User: What is the target?

Model: A HypC/HybG/HupF family hydrogenase formation chaperone from TACK group archaea.

User: Here is the target sequence: MCWGVPGKVVKVEGYSAIVDFGGGSKREVLLVVDDVKEGDFVVVHAGAAIEKIGRDELEELMGYYVEMADDPETKERIKEVMKEWLER

And the starting nanobody: QVKLQESGGGLVQPGESLTLSCAVSVRLIFLRSVGWYRQAPGKQREMVASITSDGSTNYLDSVKGRFTVSRDNTKNTVKLQMNSLKPEDTAIYYCNAAPRFTLPPAEYWGQGTQVTVSS

The predicted pose of the binder on its target:
Amino acid sequence: MCWGVPGKVVKVEGYSAIVDFGGGSKREVLLVVDDVKEGDFVVVHAGAAIEKIGRDELEELMGYYVEMADDPETKERIKEVMKEWLER
Amino acid sequence: QVKLQESGGGLVQPGESLTLSCAVSVRLIFLRSVGWYRQAPGKQREMVASITSDGSTNYLDSVKGRFTVSRDNTKNTVKLQMNSLKPEDTAIYYCNAAPRFTLPPAEYWGQGTQVTVSS
């Protein structure tokens, strides 16, 4: 099972959006969900934003990915992205 | 793969209670829904109860007020509390789950657990 990854919507352009995956990594993705706005969080799978998620869900999901990561470098990278996206 | 394992079935008298459990191999945040279905001999499988990721529940009319579906995120389990059991509730009960955050859409099923309410 290949799970989608969270991202933050930077800009919406018609049927697509530029999504930030953390650490300056931005990609254009297809929108298959409605009513996506800048600043929203989405889960991206196979080049498409397949679901919008709220801040509480984002925190839980990313916390789980930290827990499941096998190496310290990956855990730290995820934590840095969480801090960037969830702090004011 | 999402794996589901039911437990808690058995033989009971009318009016008694049973609690079914469905153990799930992933954290429940990864599931859009978990549901309980049942199938009696010679009948079509029917949805009995479901719970979605937002906590919303849905019930078959004939079990409303008697059955309660709930989840325990700490134990990665979904439970079906069955009260006031009737002979008509006799069936194999199956756990069913639909994942979120992935494509293509899929459903996963457990092997089922027998519930028998004597007449």

Where is the site?

Model: It spans the target's N-terminal M1 to G4, strand residues including V43, H45, I50 and E51, and a helical stretch from E57 to E67. Numbering runs sequentially along each chain, without an antibody scheme. All structures and binding effects here are predicted, not measured.

User: Binder I29 in CDR1 touches target E60 and L61, and P99 in CDR3 touches target W3. Is I29L+P99Q a better binder than the start?

Model: No, it is predicted to be far poorer. No reliable pose emerges, and neither mutation can be singled out.

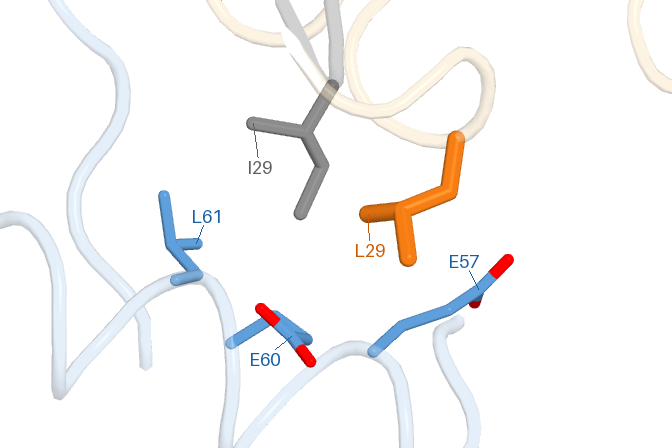
I29L beside target E57, E60 and L61, with the old side chain gray, the new one orange and target residues blue. Dashes in these pictures mark polar contacts in a single prediction; the discussion ignores those that don't recur across predictions.

User: Binder F30 rests on target W3, L61 and Y64. True or false: F30M+P99Q outperforms the incumbent, our best design so far.

Model: True, by prediction, and it becomes the incumbent. M30 meets target W3, E60 and L61, Q99 keeps target W3, and binder R27 trades target Y64 and E67 for E60. Flexible methionine may settle more easily here, though the mutations share the credit.

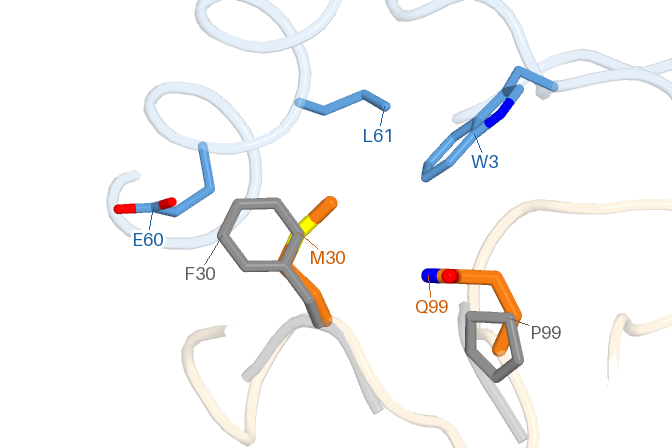
F30M+P99Q with target W3, E60 and L61.

User: Binder I29 now touches target D56, E57 and E60, while D54 in CDR2 has no steady contact. With I29L+M30F+D54S, is the complex more or less stable?

Model: Far less stable in the model, with no dependable pose. Undoing the methionine may contribute, but three positions change together.

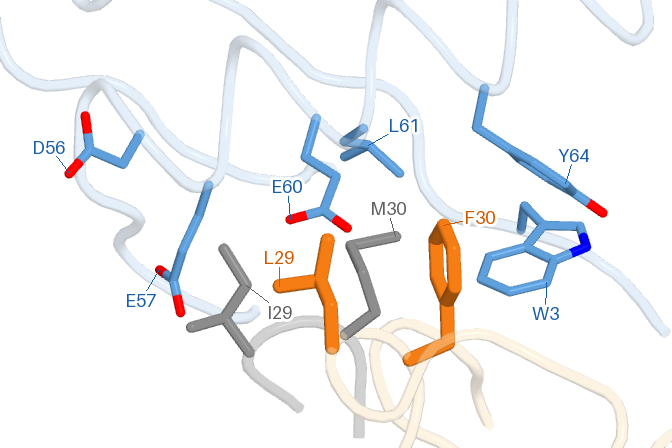
M30F and I29L near target W3, E57, E60, L61 and Y64.

User: Binder Q99 touches target W3, while L103 lies on target H45 and pairs backbones with target C2. Does Q99F+L103T bind less well?

Model: Yes, far less well by prediction, and its placement is uncertain. Phenylalanine might crowd the target's N-terminus, or threonine might cover too little surface.

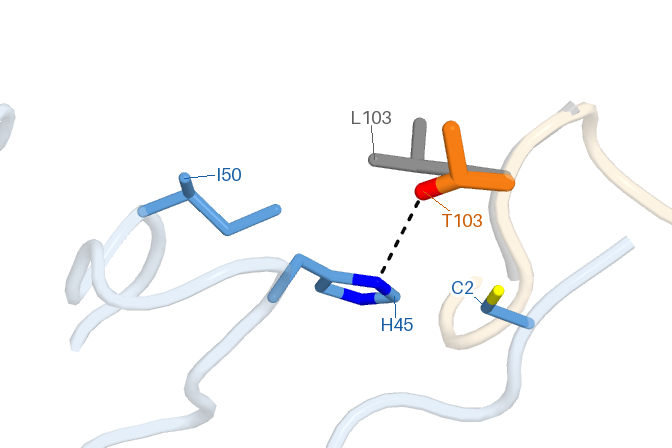
L103T near target C2, H45 and I50.

User: Binder I29 sits by the target's acidic residues, and T102 against target M1 and W3. Assume I29Y+T102Y. Is binding predicted to drop?

Model: Yes, steeply, leaving no trustworthy pose. Either new ring could be too bulky.

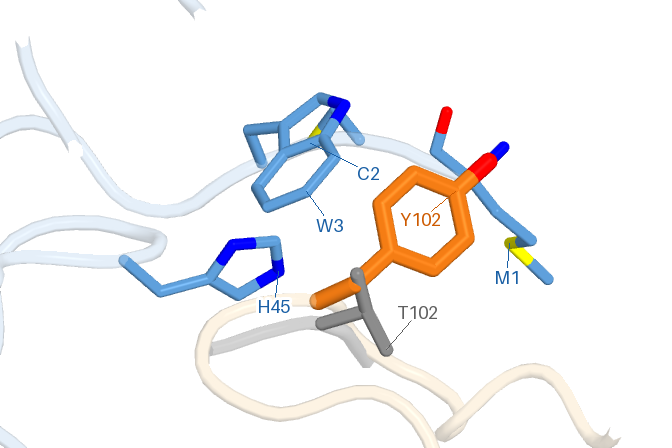
T102Y near target M1, C2, W3 and H45.

User: Would Q99R+T102F+L103P, replacing three CDR3 residues that meet the target's N-terminus, hurt binding?

Model: Yes, it's predicted to hurt badly, and no convincing complex forms. Proline lacks the backbone NH that position 103 may need for hydrogen bonding, but the two larger side chains are also suspects.

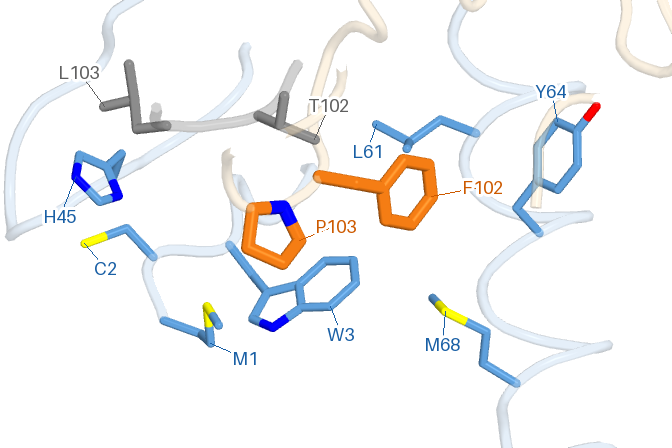
T102F and L103P near target M1, C2, W3 and H45.

User: Binder R27 forms a salt bridge with target E60, and L103 meets target C2 and H45. Is R27N+L103M a better binder?

Model: No, it is modelled as poorer. M103 keeps leucine's contacts, while N27 still touches target E60 but cannot form the salt bridge. The lost charge is the likelier cause.

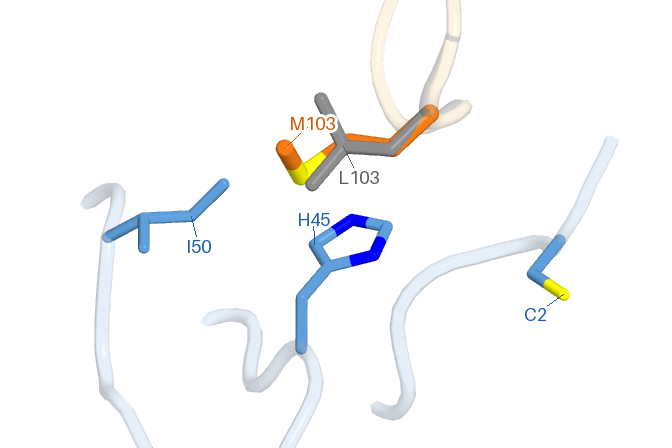
L103M near target C2, H45 and I50.

User: Binder R100 forms salt bridges with target E51 and E57, while R27 and I29 both meet target E60. True or false: R27S+I29L+R100E outperforms the incumbent.

Model: False, it is expected to fall far short, without a credible pose. Removing two positive charges and adding a negative one probably suits this acidic surface poorly.

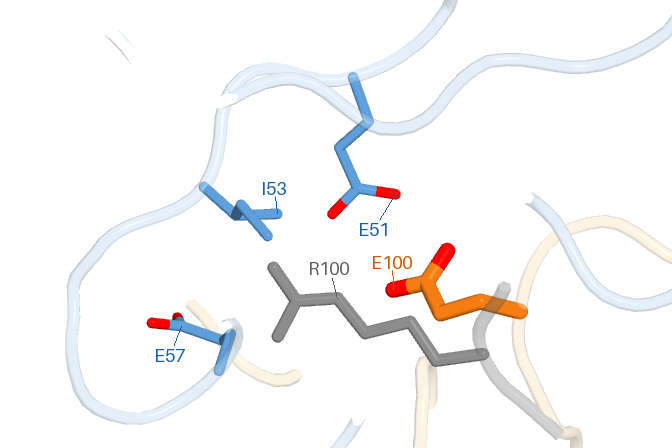
R100E near target E51, I53 and E57.

User: Binder D54 has no lasting target contact. With D54G alone, is the complex more or less stable?

Model: More stable, as computed, so this is the new incumbent. G54 makes no steady contact either, but the pose shifts: binder R27 returns from target E60 to Y64 and E67, and binder I29 regains target L61. Less negative charge or a freer backbone may help; the contacts don't settle why.

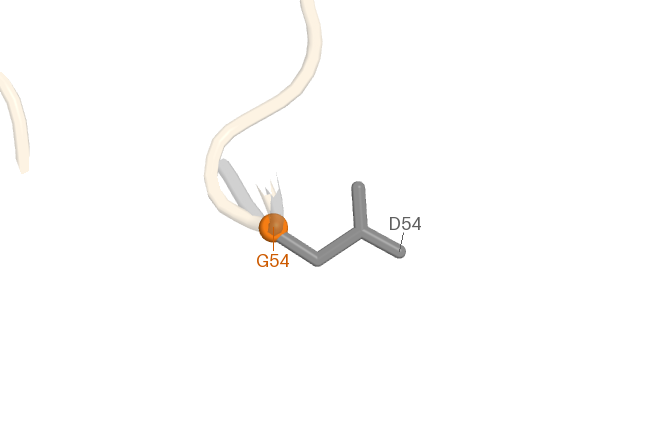
D54G, with no target residue close enough to be drawn.

User: Binder Q99 lies against target W3. Does Q99D bind less well?

Model: Yes, the prediction is far weaker, with no reliable placement. Both proline and glutamine can sit here, so a charged carboxylate beside the tryptophan is plausibly the problem.

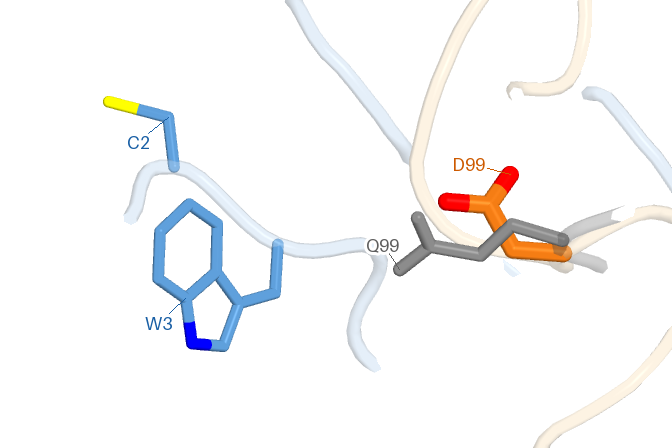
Q99D near target C2 and W3.

User: Binder I29 touches target E57, E60 and L61, while A98 and P104 in CDR3 have no steady contacts. Assume I29L+A98I+P104L. Is binding predicted to drop?

Model: No, it's predicted to rise, and this mutant takes over as incumbent. L29 touches target E60 and L61, and binder Q99 gains a hydrogen bond to the target's C2 backbone. I98 and L104 make no steady target contact, but may reshape the loop. I29L also appears in three much weaker mutants, so its effect may depend on its company.

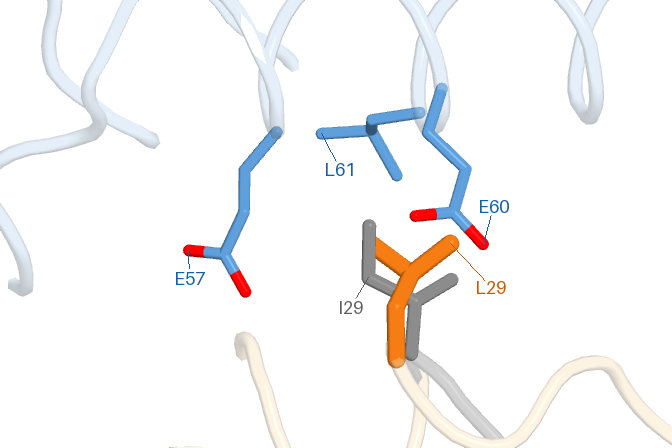
I29L near target E57, E60 and L61.

User: Besides its two salt bridges, binder R100 makes a backbone hydrogen bond with target W3. Would R100W hurt?

Model: Yes, severely in the model, which finds no secure pose. Tryptophan cannot pair with the target's glutamates, suggesting that arginine's charge matters.

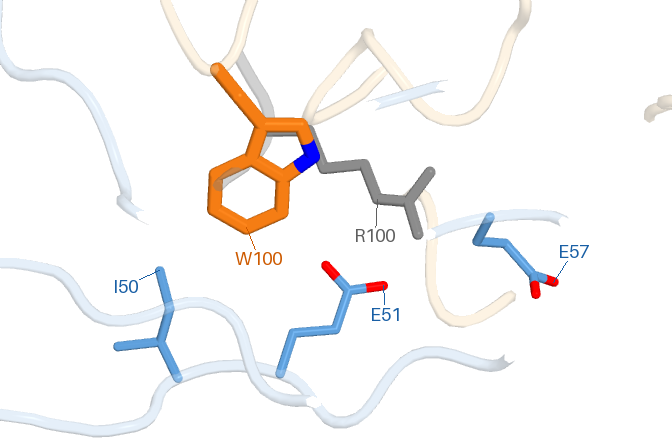
R100W near target I50, E51 and E57.

User: Binder F101 nestles among target V43, E51, I53 and L61 and pairs backbones with target G4. Is F101V a better binder?

Model: No, it is predicted to be much poorer, with no clear pose. Valine probably leaves this largely hydrophobic pocket underfilled.

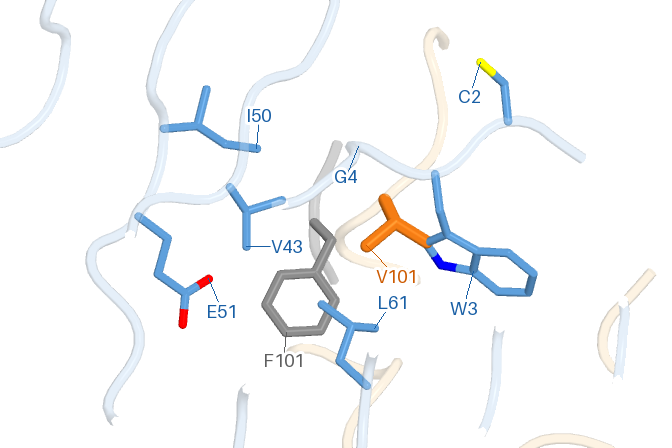
F101V near target G4, V43, E51 and L61.

User: Beside that pocket-filling F101, binder T102 now hydrogen-bonds to target H45, and binder Y108 touches target M1. True or false: F101L+T102F+Y108V outperforms the incumbent.

Model: False, it is computed to do far worse, and the pose is unresolved. It gives up the pocket's ring, a hydroxyl and the tyrosine together, and any could matter.

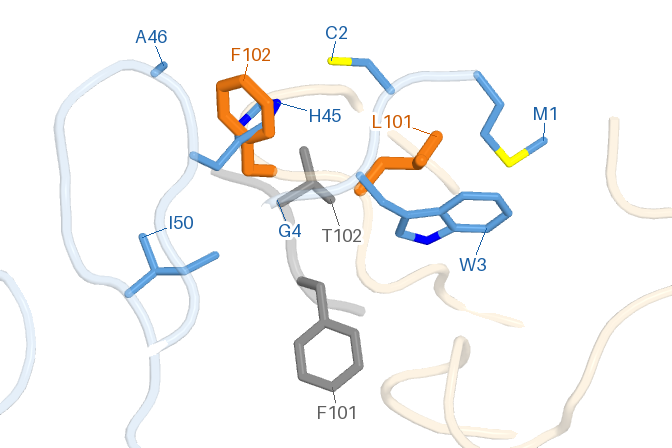
F101L and T102F near target W3, G4, H45 and I50.

User: Binder R27 leans on target Y64 and forms a salt bridge with target E67. With R27G, is the complex more or less stable?

Model: Less stable, by prediction. G27 makes a backbone hydrogen bond with target E60, while binder L29 loses target L61 and binder M30 loses target Y65. Arginine seems to hold CDR1 in place along the helix.

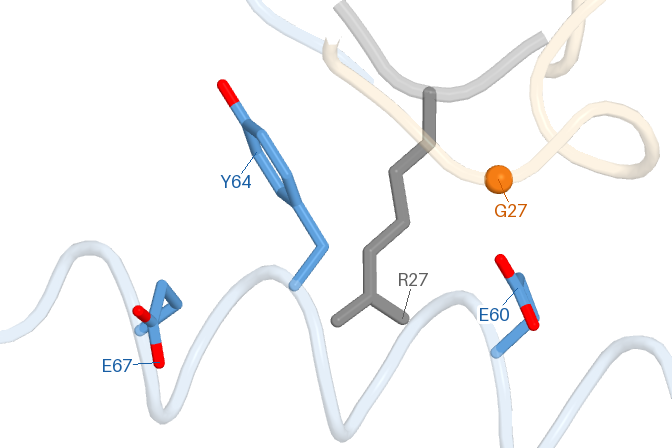
R27G near target E60, Y64 and E67.

User: Binder L29 rests on target E60 and L61. Does L29V bind less well?

Model: Yes, less well in the model. V29 touches target E57 and E60 but misses L61, probably because it is too short.

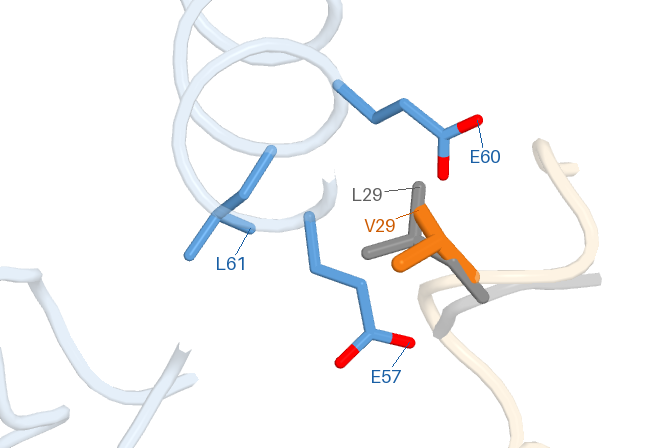
L29V near target E57, E60 and L61.

User: Binder M30 contacts target W3, L61, Y64 and Y65, while I98 has no steady contact. Assume M30I+I98G. Is binding predicted to drop?

Model: Yes, sharply, with no believable pose. Branched isoleucine may fit the aromatic patch poorly, or glycine may loosen CDR3.

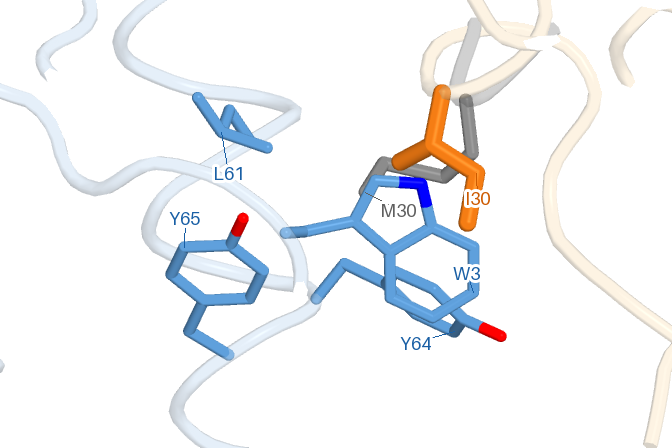
M30I near target W3, L61, Y64 and Y65.

User: Which design is best overall?

Model: The one carrying I29L+F30M+D54G+A98I+P99Q+P104L, predicted to bind far better than the start, with a confidently modelled interface.

Its sequence is: QVKLQESGGGLVQPGESLTLSCAVSVRLLMLRSVGWYRQAPGKQREMVASITSGGSTNYLDSVKGRFTVSRDNTKNTVKLQMNSLKPEDTAIYYCNAIQRFTLLPAEYWGQGTQVTVSS

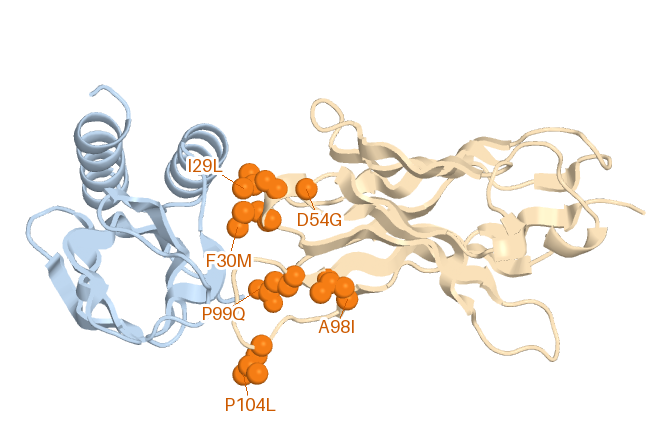
The whole final complex, target pale blue and binder pale orange, with side chains that differ from the start as orange spheres.

User: What does this target want from a binder?

Model: In CDR3, the predictions favor F101 filling the pocket by target V43, I53 and L61, and R100 pairing with target E51 and E57. Around them, they favor neutral Q99 at the target's N-terminus, small polar T102 at target H45, and hydrophobic L103 at target H45 and I50, though the latter two are only ever changed alongside other positions.

In CDR1, they favor R27 reaching target E67, L29 reaching target L61, and flexible M30 among the target's aromatics. Outside the direct contacts, they favor binder G54, with I98 and L104 supported only as part of a group.

They disfavor losing either interface arginine, shrinking binder positions 29 or 101, and placing aspartate at 99. Every mutant with a ring at 102 or glutamate at 100 also fares poorly, although those mutations never appear alone.